Scientist: How does a binder cover exposed aromatic rings while satisfying the mixed charges around them? That is the problem at this site on a rhodanese-like domain-containing protein from Burkholderiales.

The target sequence is: MTRISAKEAQQLQAQGAVVVDTRTEKEFKAKRIRGAVLAAYMEKSLKDVAFNAAQDDFQAFDKVSLDKTKPVIFACNGAECWKSYKAAKVAAAKGFKSVYWLRGGLPEWDAGGLPTEGG

The starting minibinder, of 63 residues, is: GKHMSFDELAEEMSNQLDMMVEADPKVKKEYAAFKKKYGDSKETVVMFMMLKHPELVIAALNQ

Backbone model:
């Protein structure tokens, strides 16, 4: 997986990448990256790069039914959030070919003046 | 085969450390002092993690 900035995420999205919002439905409805799809990541695992994904529930991502050959970008509530990192690792393990981690999430996107939805 | 290169370990440890620094002011201060003493490099990140958080380094190597 590749860690990217909000500006890189916007460029990839313009070229057909899908932004997956790993936050809660309540957060997604209130404010989100424009064009993002929701796949809430239910985190129970330790905050560790070697986390046990079996402890978490990311079934929401399977239900989005994305093409594994297309680029996918995972985003959360910013620099502290492990959900987008863990989601990206899970997607890579499921065979997604081009996996991106927007660590700065919605806060970095919003601070850059990039378009948002919701409310 | 399955082998973790130094660059792969350093990337994993950088991601781990960045998340810890963001979440914990004590870790942020400790790493800032360590970096000032030993330099701003991938080697410094791995050395810091091996000395201060060896269990996390071992977990990454065994994943």
């Amino acid at each position: 997986m590749t860690r990217i900035s909000a500006k890189e995420a916007q460029q990839l999205q313009a070229q057909g990448a899908v932004v997956v919002d790993t936050r809660t439905e309540k957060e997604f409805k209130a404010k989100r990256i424009r064009g993002a799809v929701l796949a809430a990541y239910m985190e129970k695992s330790l905050k560790d790069v070697a986390f046990n994904a079996a402890q978490d529930d990311f079934q929401a991502f399977d239900k989005v039914s994305l093409d594994k050959t297309k680029p996918v970008i995972f985003a959360c509530n910013g620099a502290e959030c492990w959900k987008s990192y863990k989601a990206a690792k899970v997607a890579a393990a499921k065979g997604f070919k081009s996996v991106y981690w927007l660590r700065g999430g919605l806060p970095e996107w919003d601070a850059g003046g990039l378009p948002t939805e919701g409310g | 085969g399955k082998h973790m290169s130094f660059d792969e370990l350093a990337e994993e440890m950088s991601n781990q450390l960045d998340m810890m620094v963001e979440a914990d002011p004590k870790v942020k201060k400790e790493y800032a002092a360590f970096k000032k003493k030993y330099g701003d490099s991938k080697e410094t990140v791995v050395m810091f993690m091996m000395l201060k958080h060896p269990e996390l380094v071992i977990a990454a190597l065994n994943q």

Colleague: Every structure and binding effect here comes from computational prediction, not measurement. The binder mainly uses its first helix. Its Met19 lies against target Trp82 and Trp101, while its Glu12 and Asp18 form salt bridges with target Lys89 and Arg3, respectively. Each trial modifies the incumbent, the best design so far.

Scientist: What do Gln16Trp and Leu56Asn do?

Colleague: They are predicted to be very harmful. Binder Gln16 originally hydrogen bonds to the backbone of target Lys47 and Val49, while Leu56, in the binder's fourth helix, grazes target Asp48. Tryptophan may fit poorly, but the variant cannot be placed reliably.

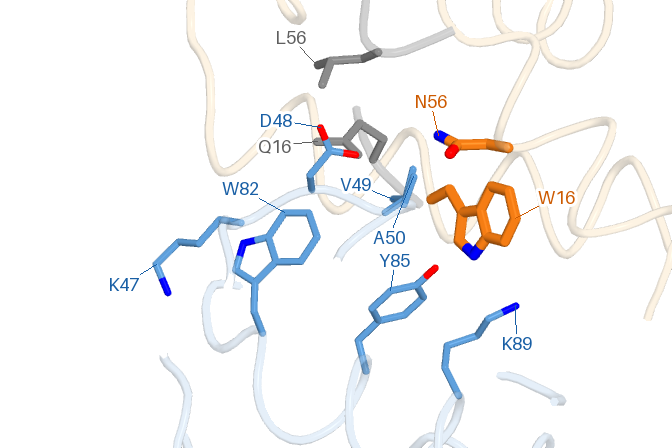
Gln16Trp and Leu56Asn near target Lys47, Asp48 and Val49, with old side chains gray, new ones orange and target residues blue. The close-ups each come from a single predicted structure, whose polar contacts are dashed; some don't hold up in repeat predictions, and the text doesn't count them.

Scientist: And Gln16Val with Met19Phe?

Colleague: That pair is predicted to impair binding severely. Valine cannot make glutamine's side-chain hydrogen bonds, and phenylalanine is less adaptable than methionine. Without a dependable pose, either could be responsible.

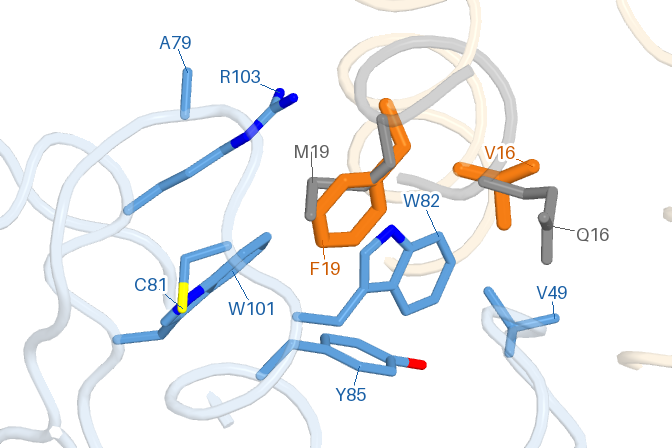
Met19Phe and Gln16Val near target Val49, Trp82 and Trp101.

Scientist: What about Glu12Lys with Met19Trp?

Colleague: They are predicted to be very harmful, leaving the binder's placement uncertain. Lysine may repel target Lys89, the former salt-bridge partner, and tryptophan may crowd the target's rings.

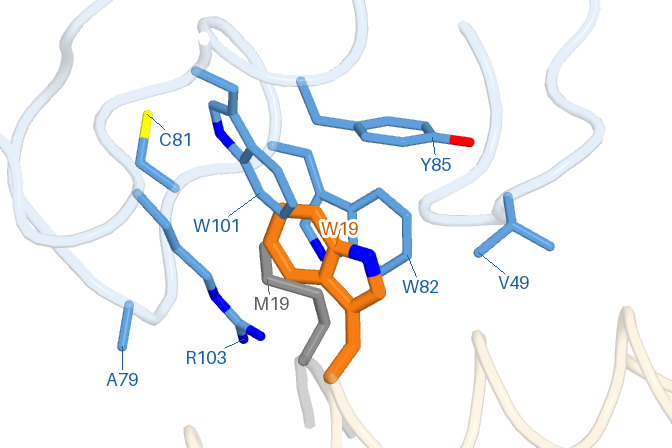
Met19Trp near target Trp82, Tyr85 and Trp101.

Scientist: How do Glu12Leu and Glu22Lys fare?

Colleague: They are predicted to impair binding greatly, and no trustworthy pose emerges. Binder Glu22 sits near target Glu80, so reversing its charge looks attractive, but any benefit may be outweighed by leucine's inability to pair with target Lys89.

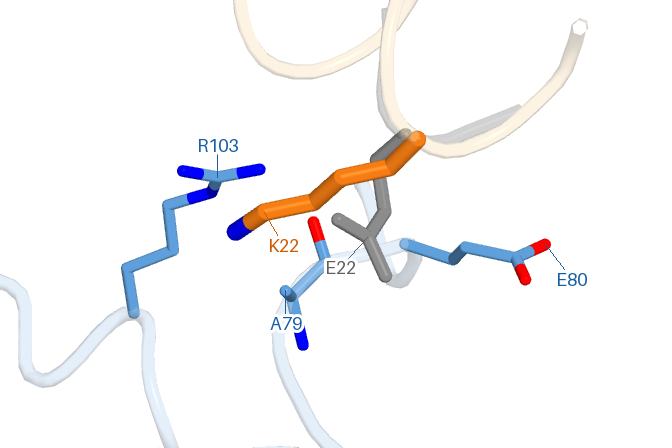
Glu22Lys, laid onto the earlier pose, near target Ala79, Glu80 and Arg103.

Scientist: What happens with Gln16His and Ala23His?

Colleague: These replacements are predicted to be harmful. Binder residue 16 trades its bonds to the target backbone for one to target Tyr85. Residue 23, which only brushed target Glu80, now meets target Lys47 and Trp82. The binder shifts and loses its Glu12 salt bridge, so the new contacts may cost more than they provide.

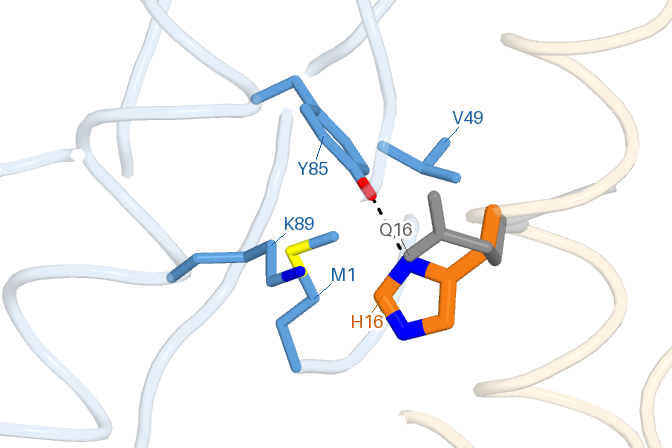
Gln16His near target Tyr85 and Lys89, with the old binder laid onto the new pose.

Scientist: And Glu12Asp with Met13Thr?

Colleague: This trial is predicted to impair binding. The shorter acid still reaches target Lys89, while threonine loses methionine's faint contact with target Val49. The pose shifts and binder Gln16 loses its bond to target Lys47, which may contribute.

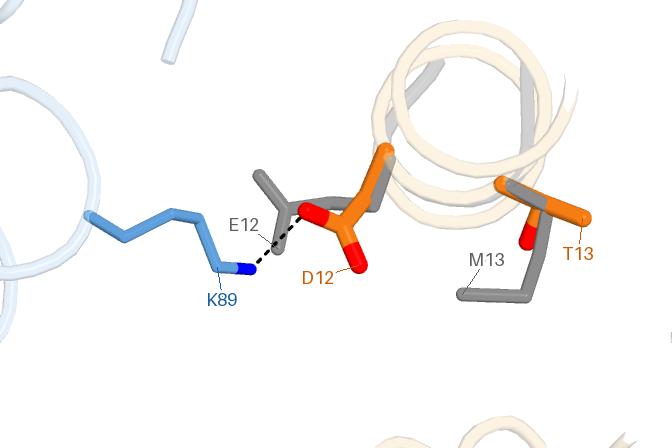
Glu12Asp and Met13Thr with target Lys89, the old binder laid onto the new pose.

Scientist: What comes of Glu8Gln and Val46Ile?

Colleague: They are predicted to improve binding, and both enter the incumbent. Neither position, in the first and third helices, steadily touches the target before or after, so the effect seems indirect. The binder shifts: its Glu11 meets target Thr2 and bonds to the backbone of Arg3, and its Asp18 adds a salt bridge to target Arg103. These gains may outweigh the contacts that binder Asn15 and Gln16 give up.

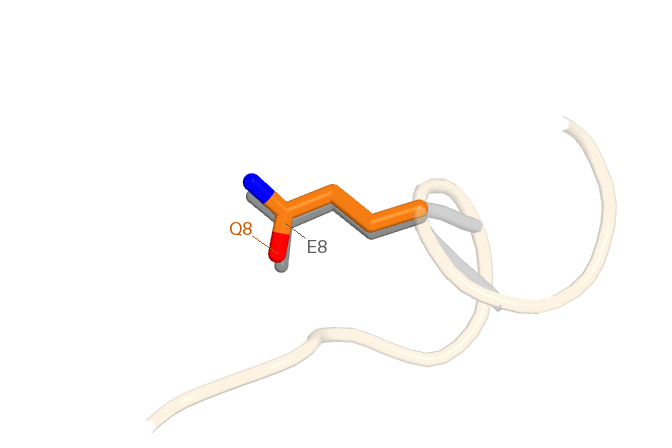
Glu8Gln, with the old binder laid onto the new pose and no target residue close enough to draw.

Scientist: From there, what about Glu12Gly and Met20Leu?

Colleague: They are predicted to be very harmful, with no reliable placement. Glycine removes the acid facing target Lys89 and can loosen a helix. Binder Met20 rests against target Val49, but leucine's separate effect is unknown.

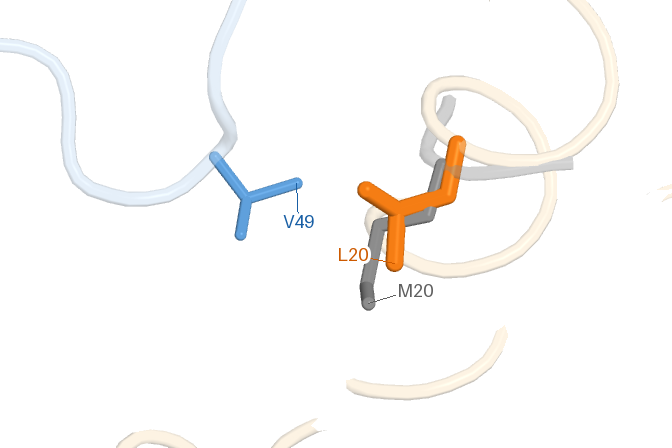
Met20Leu near target Val49.

Scientist: And Asn15Gln with Met19Val?

Colleague: The pair is predicted to impair binding sharply. Both original residues touch target Trp101. Lengthening one and shortening the other may spoil that fit, though the new arrangement is uncertain.

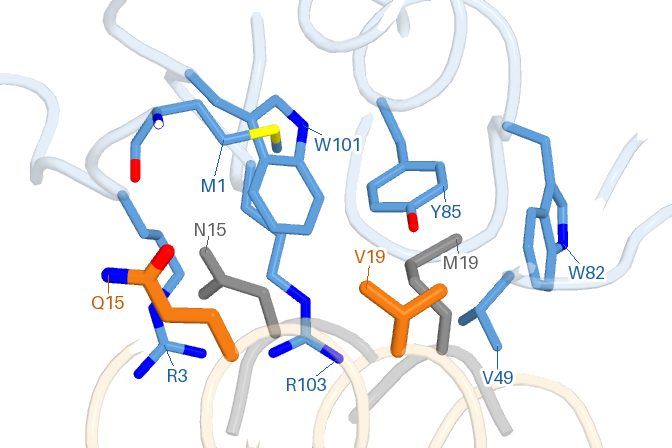
Met19Val and Asn15Gln near target Trp82, Tyr85 and Trp101.

Scientist: What do Ser14Glu and Glu22Ile do?

Colleague: They are predicted to be helpful, and both are carried forward. Binder residue 14 has no steady target contact in either form. Isoleucine keeps the contact with target Glu80 without setting one acid beside another. Relieved repulsion is plausible, although neither replacement is tested alone.

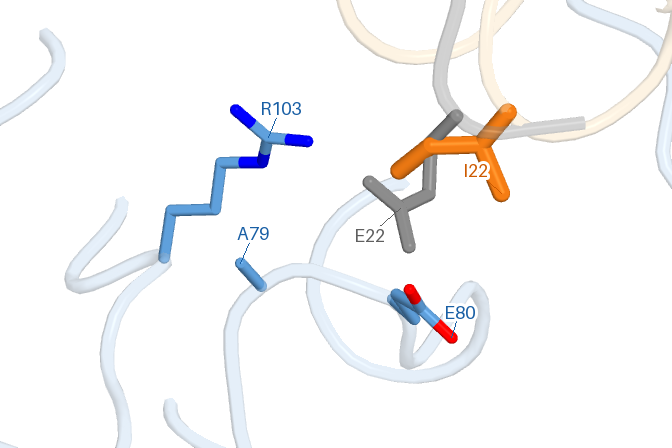
Glu22Ile near target Ala79, Glu80 and Arg103.

Scientist: How about Glu12Arg with Asp18Ser?

Colleague: That is predicted to be very harmful. Arginine loses the bridge to target Lys89, and serine offers only a hydrogen bond to target Arg103 where aspartate paired with both Arg3 and Arg103. Lost charge complementarity is the likely cause.

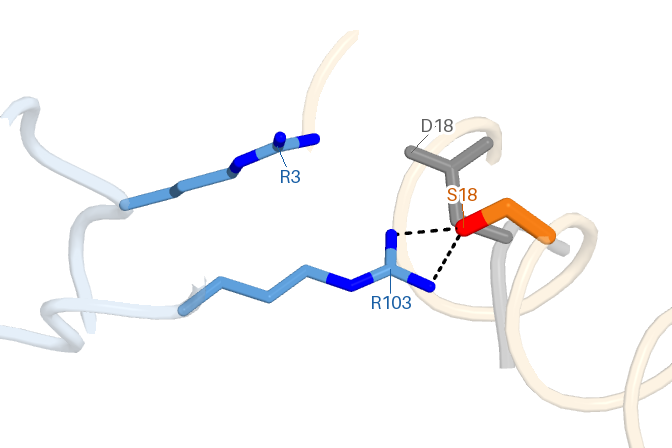
Asp18Ser near target Arg3 and Arg103.

Scientist: And Met19Gly with Leu56Val?

Colleague: They are predicted to impair binding severely, leaving the pose unresolved. Glycine removes the side chain covering target Trp82, Tyr85 and Trp101, while valine shortens one that now rests against target Val49. Both could weaken the packing.

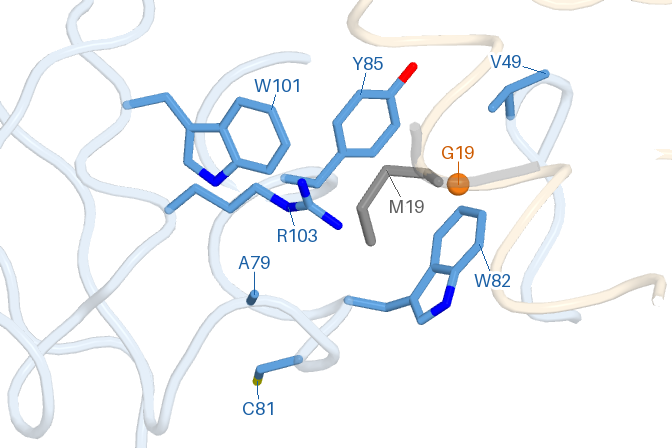
Met19Gly, laid onto the earlier pose, near target Trp82, Tyr85 and Trp101.

Scientist: What if Leu56Val accompanies Glu12Asp?

Colleague: The combination is predicted to be very harmful. Both shorter residues keep their target partners, Val49 and Lys89, so the contacts do not explain the loss.

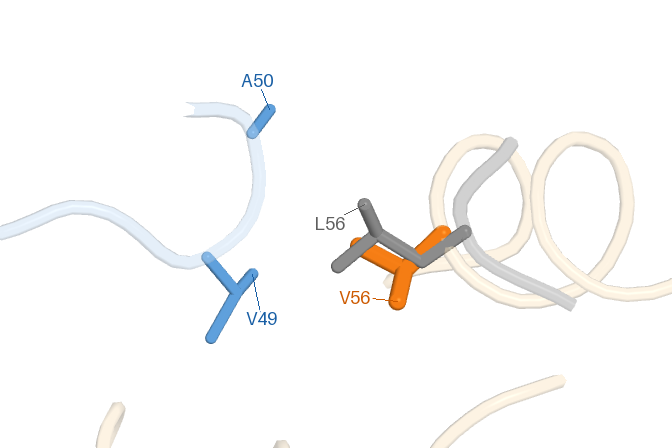
Leu56Val near target Val49 and Ala50.

Scientist: What about Gln16Ser and Met19Gln?

Colleague: They are predicted to be harmless, with no clear gain, so the incumbent stays. Serine exchanges contact with target Val49 for a hydrogen bond to Tyr85. Binder Gln19 keeps methionine's aromatic contacts and bonds to target Arg103 and the Ala79 backbone, although binder Asp18 loses its Arg103 bridge. Glutamine may fit because it resembles methionine in size and finds partners for its polar tip.

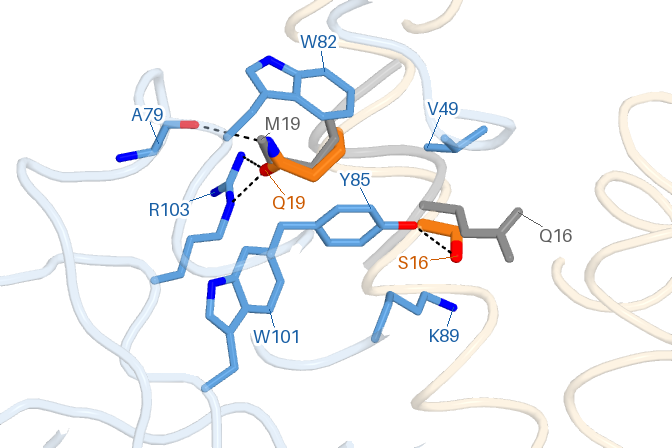
Met19Gln and Gln16Ser near target Ala79, Tyr85 and Arg103.

Scientist: And Met19Arg with Ala23Val?

Colleague: These are predicted to impair binding greatly. Arginine also bonds to the backbone of target Ala79, but leaves Tyr85 and brings positive charge beside Arg103, probably unfavorably. In the shifted pose, binder residue 23 leaves target Lys47 and only skims Tyr85 and Trp101.

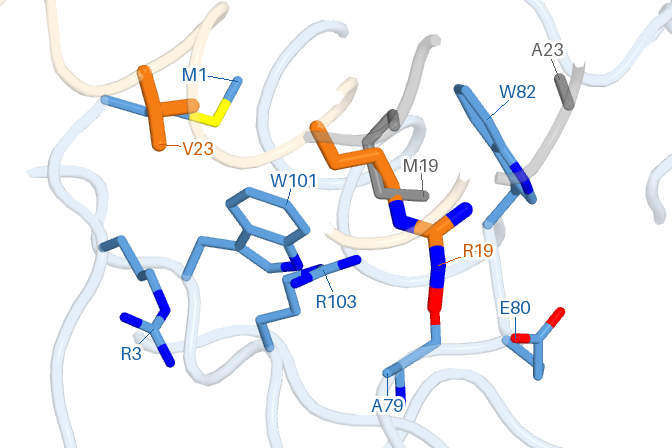
Met19Arg and Ala23Val near target Ala79, Trp101 and Arg103.

Scientist: How do Glu11Lys and Asp18Tyr fare?

Colleague: They are predicted to be very harmful. Lysine loses the contacts with target Thr2 and Arg3. Tyrosine bonds to the backbone of target Ala79 but forfeits both arginine salt bridges. Binder Glu14 picks up target Arg3, apparently without making up the difference.

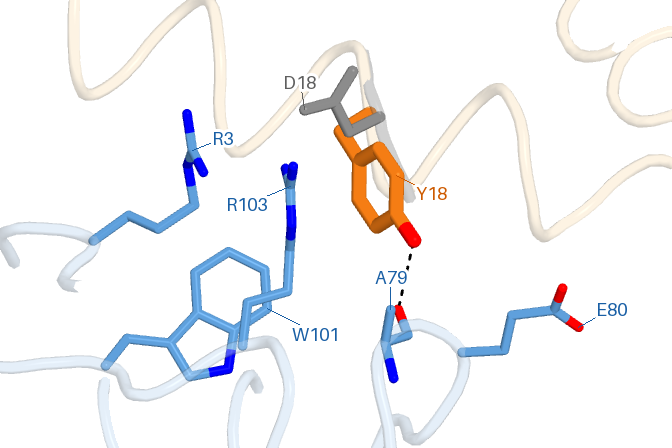
Asp18Tyr near target Arg3, Ala79 and Arg103.

Scientist: What about Glu12Trp with Met20Ile?

Colleague: This pair is predicted to impair binding severely, with no credible pose. Tryptophan cannot form the salt bridge to target Lys89, and branched isoleucine may fit target Val49 differently from methionine.

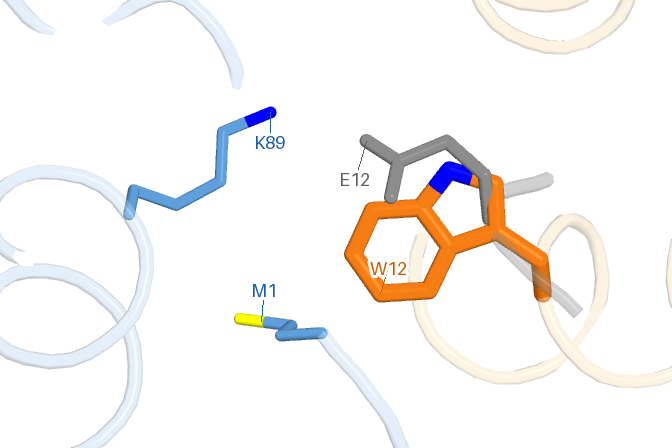
Glu12Trp near target Met1 and Lys89.

Scientist: And Glu12Arg with Met19Phe?

Colleague: They are predicted to be very harmful. Phenylalanine retains the aromatic contacts, but arginine puts like charge beside target Lys89. The binder shifts, and its Met20 and Leu56 leave target Val49. Covering the rings seems insufficient when the surrounding contacts suffer.

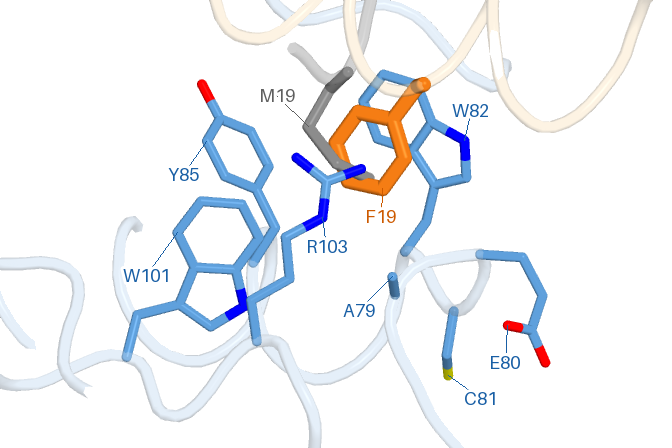
Met19Phe near target Trp82, Tyr85 and Trp101.

Scientist: What do Glu11Lys and Gln16Ile do?

Colleague: They are predicted to impair binding greatly. Isoleucine maintains contact with target Val49, but lysine lets go of target Thr2 and Arg3, and the neighboring binder Glu12 loses its salt bridge. Those polar losses may explain the result.

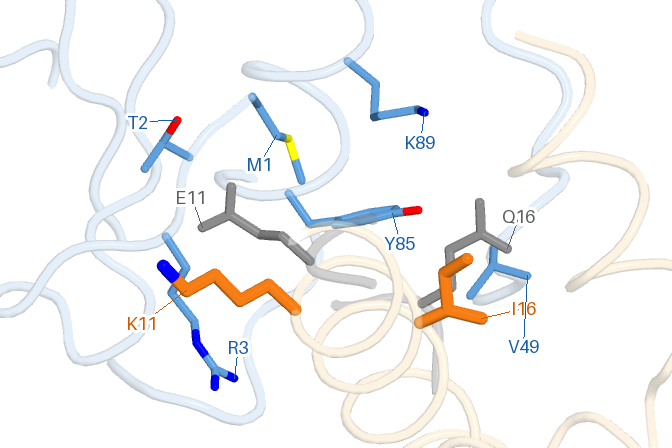
Gln16Ile and Glu11Lys near target Thr2, Arg3 and Val49.

Scientist: Which design comes out best overall?

Colleague: The incumbent carrying Glu8Gln, Ser14Glu, Glu22Ile and Val46Ile. It is predicted to bind far better than the start, with a confidently modelled interface.

Its sequence is: GKHMSFDQLAEEMENQLDMMVIADPKVKKEYAAFKKKYGDSKETVIMFMMLKHPELVIAALNQ

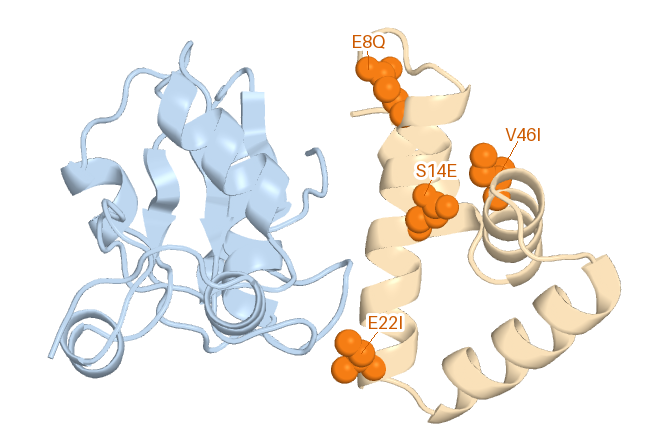
The final complex, with the target pale blue, the binder pale orange and side chains that differ from the start as orange spheres.

Scientist: So what does this target want from a binder?

Colleague: The predictions favor a helix with acids beside a closely packed center. Binder Glu11 meets target Thr2 and Arg3, Glu12 pairs with target Lys89, and Asp18 with target Arg3 and Arg103. Against target Trp82, Tyr85 and Trp101, they favor a flexible, uncharged, medium-length residue 19: methionine, or glutamine when accompanied by Ser16. Binder Asn15 adjoins target Trp101, binder Gln16, Met20 and Leu56 surround target Val49, and a neutral residue 22 appears to suit target Glu80.

They disfavor removing those acids or shortening Glu12, placing positive charge near the target's basic residues, and making residue 19 small or bulky. Since the replacements come in pairs, each single-position preference remains an inference.